Q: The target is an anti-sigma factor antagonist from Planomonospora. Its site mixes greasy helical surface with small polar groups and several arginines, so how does a binder cover the nonpolar part while accommodating the charges?
The target sequence: MTPAPGRTPAFTASAGLHDDAVIVRAIGELDLAAAPILREQVERIWALPEVAVLIMDLSELTFCDSTGLSVLVAALRRSRERGTRFLLAGVGGRLARILALTGLDEAFTRYPDVTTALQAAAGRSAQRDGDRASGPDAAPAGAP
The starting binder, a 63-residue minibinder: PNPAIRRLLDEMEEAMPDFIQIIIDLDRRRDRFNGDDDEAYRIIRRALRRLVRDYLEMLYGNR

The two are predicted to dock like this:
Amino acid sequence: MTPAPGRTPAFTASAGLHDDAVIVRAIGELDLAAAPILREQVERIWALPEVAVLIMDLSELTFCDSTGLSVLVAALRRSRERGTRFLLAGVGGRLARILALTGLDEAFTRYPDVTTALQAAAGRSAQRDGDRASGPDAAPAGAP
Amino acid sequence: PNPAIRRLLDEMEEAMPDFIQIIIDLDRRRDRFNGDDDEAYRIIRRALRRLVRDYLEMLYGNR
Repeated sequence: MTPAPGRTPAFTASAGLHDDAVIVRAIGELDLAAAPILREQVERIWALPEVAVLIMDLSELTFCDSTGLSVLVAALRRSRERGTRFLLAGVGGRLARILALTGLDEAFTRYPDVTTALQAAAGRSAQRDGDRASGPDAAPAGAP
Repeated sequence: PNPAIRRLLDEMEEAMPDFIQIIIDLDRRRDRFNGDDDEAYRIIRRALRRLVRDYLEMLYGNR
């Protein structure tokens, strides 16, 4: 018996903007069947002009296998080619263990959640400019 | 990088799920290897982890 229709949540990937960062929220099981969904969402981001930071929110990811990890590796490759900073947020214990087992853990910059990742992205910009650097050309922070 | 290197990176990306899966499978089977087989398992796993790690280091391109 198949599951009931409606919002049957095999896997979803949605994107949103926050300041000059794009946040992709991945929800559900990231496996062979879901990989094209995430890959296509990330490809839409590469079609956008001048994305400074991409944050992959994995906090609602319930499963990730080698195919899922390979999508993250491909996104990392593309982010490096474009000069986009690629950050992971909300990496759960099982995914963290697989990252360590495969040697991928050092390749990804990880934060506990999206809020922390956003603060680090903004703080790194401010710290790069903050002492005696020239004026900032980053995306607008908050209002004065 | 030149076109030949870019093509190699594309091939690595396509093969990455297989390399990752092999590393995971070898780790899952670690307790079943003995003697010379255990040494071969260790060598293969280390080589695959090194290959994945070197690919990722190339992506950072610092030099």

A: It starts with two helices. On the first, D10 and E13 form salt bridges with target R77, while P17, I20 and Q21 gather around target S66. On the second, V52 and L56 cover target L104. All structures and binding changes here are computed by a structure prediction model, not measured. Each variant is compared with its parent, the best design so far.

Q: What do D10->E and Y60->I do together?

A: They are expected to reduce affinity. In the parent, D10 pairs with target R77, and Y60 lies against target R80 and A107, hydrogen bonding to the A107 backbone. The variant has no reliable predicted placement, and the two replacements cannot be judged separately.

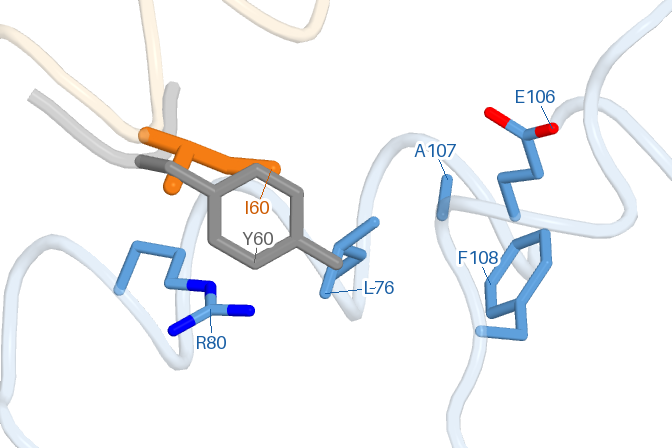
Y60->I near target R80 and A107, with the old side chain in gray, the new one in orange and target residues in blue. In every panel, a dashed line is a polar contact in that particular model; the description keeps to bonds found in a majority of the models.

Q: And Y60->R alone?

A: It comes out ahead in the prediction and becomes the parent. R60 still rests against target R80, but gives up the A107 contacts and brings like charges together. These contacts do not explain the gain.

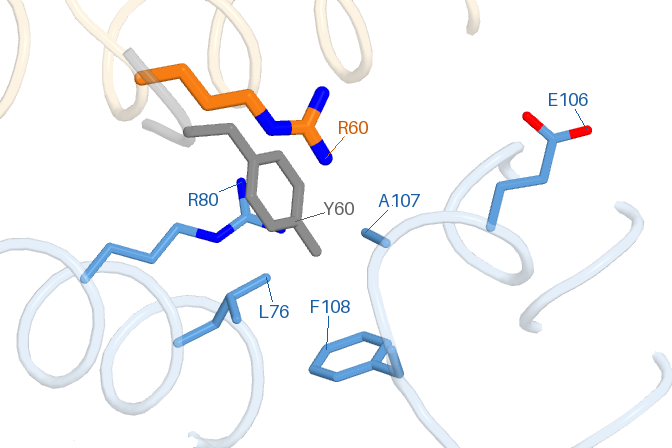
Y60->R with target L76, R80, E106 and A107.

Q: What about R49->M with Y55->S?

A: This variant falls far behind in the prediction. Binder R49 hydrogen bonds to the backbone of target A100 and L101, and Y55 covers target V73. No dependable complex emerges after the change. Methionine's side chain cannot donate those bonds and serine offers little nonpolar surface, so either could be responsible.

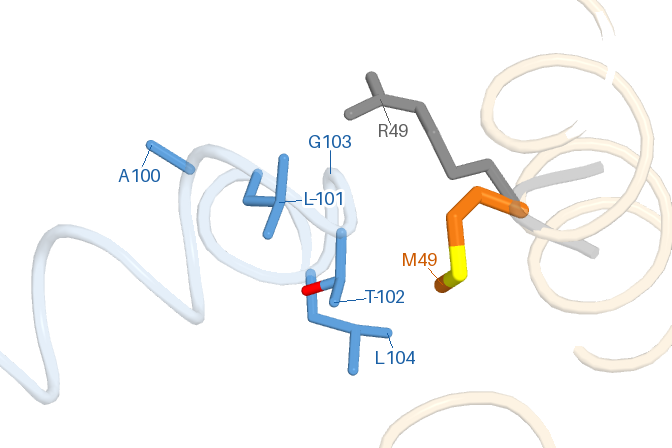
R49->M beside target A100, L101 and T102.

Q: How does I23->Y fare?

A: Reduced affinity is expected. Binder I23 sits against target L101 and T102, whereas tyrosine keeps only L101. Binder R49 also loses its close fit against both, suggesting that the larger ring disturbs this patch.

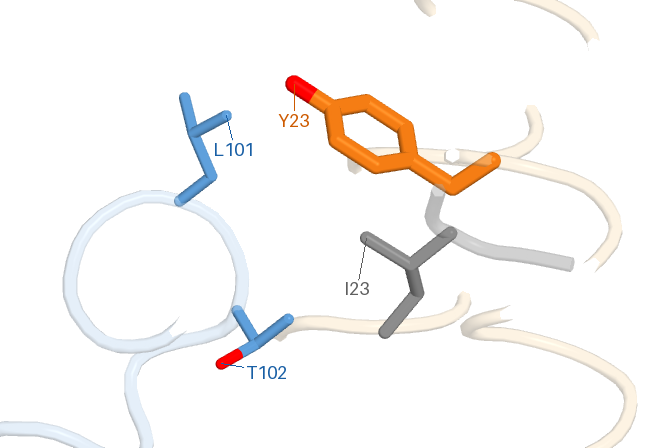
I23->Y next to target L101 and T102.

Q: What happens with R6->I?

A: Predicted affinity is essentially unchanged, so the parent stays. Either side chain only grazes target R77, which may be why removing a positive charge there matters little.

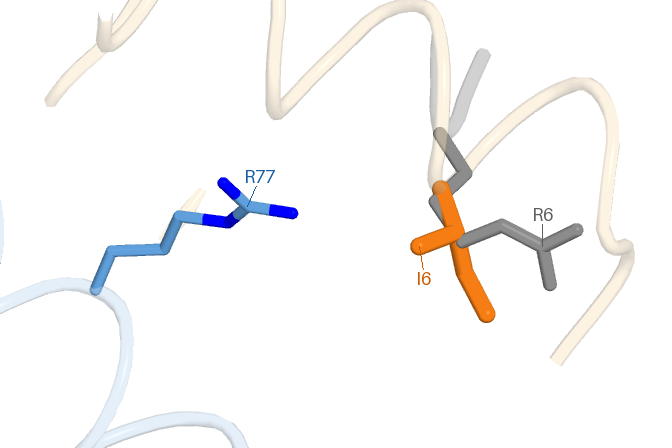
R6->I near target R77.

Q: And R49->K?

A: It comes out level with the parent in the prediction. Lysine keeps the hydrogen bond to the target's L101 backbone and the contact with T102, though not the bond to A100. A target helix ends here, and its exposed carbonyls plausibly suit either long, positive donor.

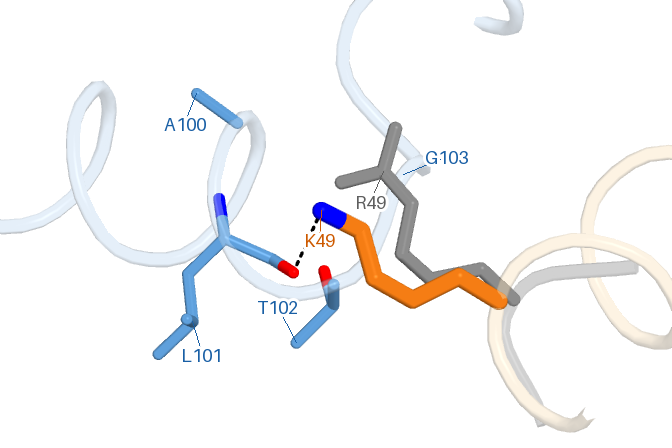
R49->K with target A100, L101 and T102.

Q: What does I20->V do?

A: It is expected to enhance affinity, and is carried forward. The smaller side chain stays against target S66 but trades L69 for T102. Binder P17 shifts from target S70 toward S66, while R6 and L9 gain contacts with target R77. Trimming one carbon may let the first helix settle differently.

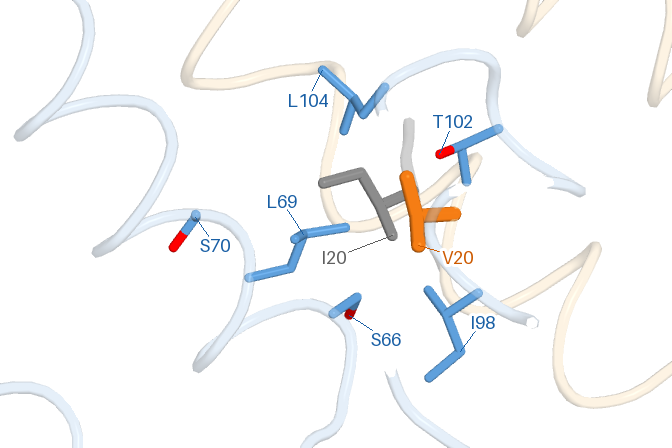
I20->V among target S66, L69 and T102.

Q: What about R49->Q?

A: The prediction puts it far behind. The parent's R49 bonds to the target backbone at A100 and L101, but with glutamine the binder cannot be placed with any certainty. Glutamine can donate hydrogen bonds too, so the comparison with lysine suggests that charge, reach or both matter.

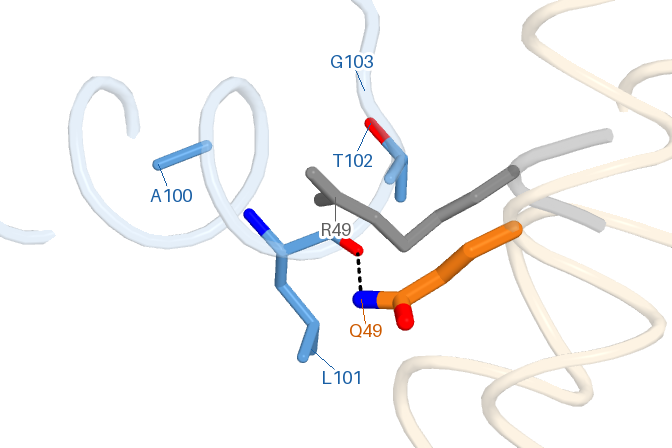
R49->Q beside target A100, L101 and T102.

Q: And P1->M, at the binder's N-terminus?

A: A large reduction in affinity is expected. P1 has no lasting contact with the target, yet the variant's binding position becomes uncertain. The contacts offer no explanation.

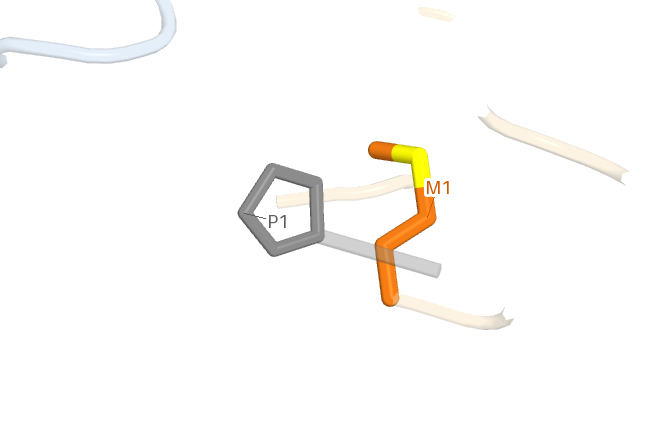
P1->M, with no target residue close enough to be drawn.

Q: How does L59->M compare?

A: It comes out behind in the prediction. Methionine touches target L76, R77 and R80 as leucine does, but the backbone hydrogen bond with R80 disappears, as does binder Q21's bond to the target's S66 backbone. Branched leucine may hold the binder in place better than flexible methionine.

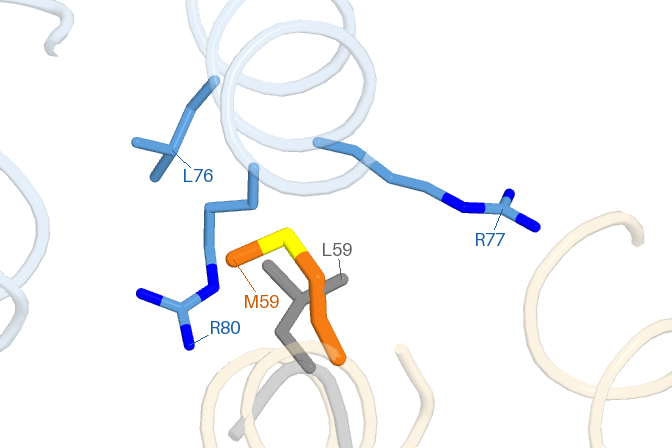
L59->M against target L76, R77 and R80.

Q: What about P17->K with E39->A?

A: The pair is expected to enhance affinity greatly, and both replacements enter the parent. K17 keeps the backbone hydrogen bond with target S66 and extends over T67 and S70, while binder E13 gains contact with target V73. Position 39 makes no persistent target contact either way. Lysine's wider coverage, or removing a proline from a helix, could explain the gain, but neither replacement appears alone.

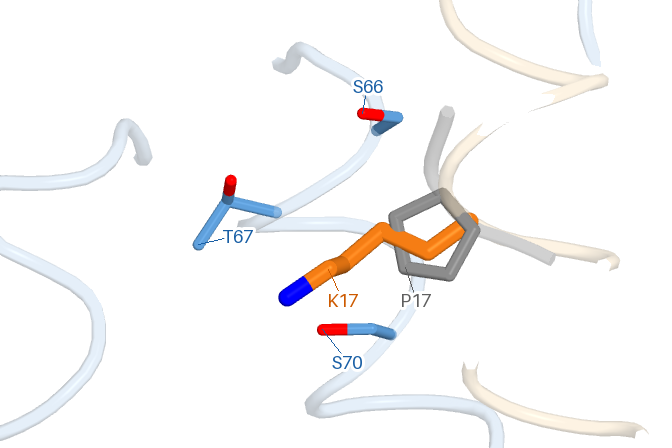
P17->K with target S66, T67 and S70.

Q: What does R45->I do?

A: It is expected to reduce affinity. Binder R45 lies against target L101 and hydrogen bonds to its backbone, whereas isoleucine merely brushes that residue. The loss of a donor at this helix end is a likely cause.

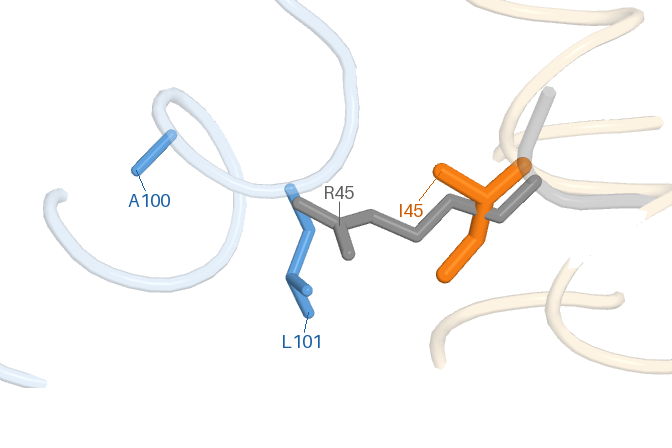
R45->I near target A100 and L101.

Q: And R45->I together with R63->S?

A: This also trails the parent in the prediction. Here I45 does rest against target L101, still without the hydrogen bond, so nonpolar contact seems a poor substitute. Binder position 63 scarcely reaches target R80 before or after.

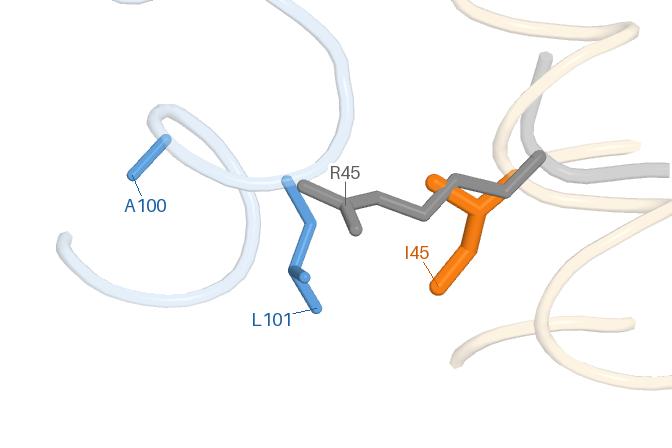
R45->I with target A100 and L101.

Q: What about R45->I with R49->Q?

A: Predicted affinity drops sharply. I45 hardly meets target L101, and Q49 bonds to the L101 backbone but loses A100 and T102. Farther off, binder K17 loses its hydrogen bond with target S66. Both positive charges at the helix end are gone, which fits the setback each replacement brings alone.

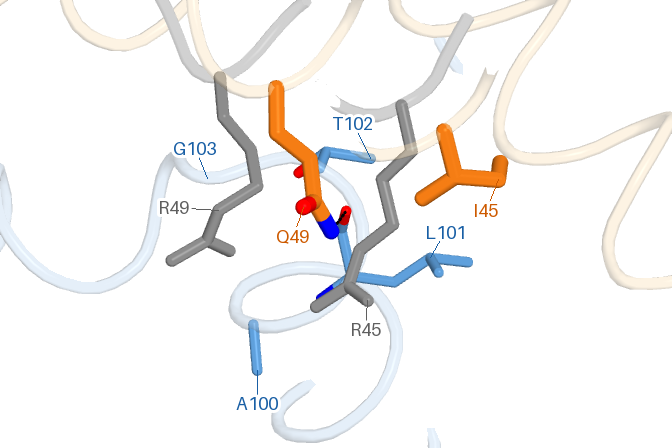
R49->Q and R45->I beside target A100, L101 and T102.

Q: And R63->S by itself?

A: The prediction shows no real change. Both side chains are only marginally in contact with target R80, so this terminal position probably contributes little.

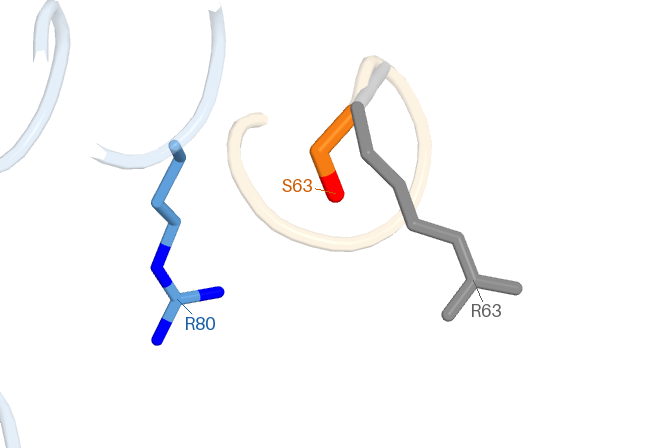
R63->S near target R80.

Q: How about R63->Q?

A: It roughly ties with the parent in the prediction and is not kept. Glutamine lies more closely against target R80 than arginine does, without an apparent benefit.

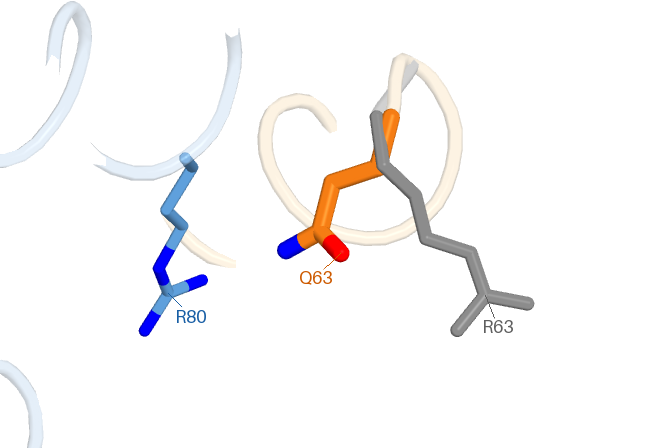
R63->Q next to target R80.

Q: Which design is best overall?

A: The one carrying Y60->R, I20->V, P17->K and E39->A. It comes out far ahead of the start in the prediction, with a confidently modelled interface.
Its sequence: PNPAIRRLLDEMEEAMKDFVQIIIDLDRRRDRFNGDDDAAYRIIRRALRRLVRDYLEMLRGNR

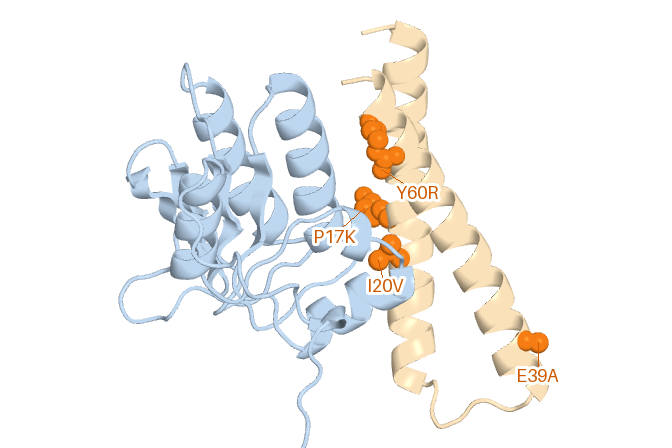
The final complex, with the target in pale blue, the binder in pale orange and side chains that differ from the start as orange spheres.

Q: What does this target want from a binder?

A: The predictions favor long, positive donors facing the target backbone at A100 and L101: arginine at binder position 45, and arginine or lysine at 49. They favor compact nonpolar side chains, with V20 against target S66 and T102, I23 against L101, and L59 against L76, R77 and R80. Binder K17 spans target S66, T67 and S70, though its benefit is seen only alongside A39. Arginine is preferred to tyrosine at 60, for unclear reasons.

The modelled interface also has binder D10 and E13 pairing with target R77, D27 pairing with R97, Q21 bonding to S66, and V52, Y55 and L56 covering L104, V73 and A107, although no variant changes any of these alone. Binder positions 6 and 63 tolerate the replacements tried. The predictions argue against glutamine at 49, isoleucine at 45, tyrosine at 23, and methionine at 59 or 1.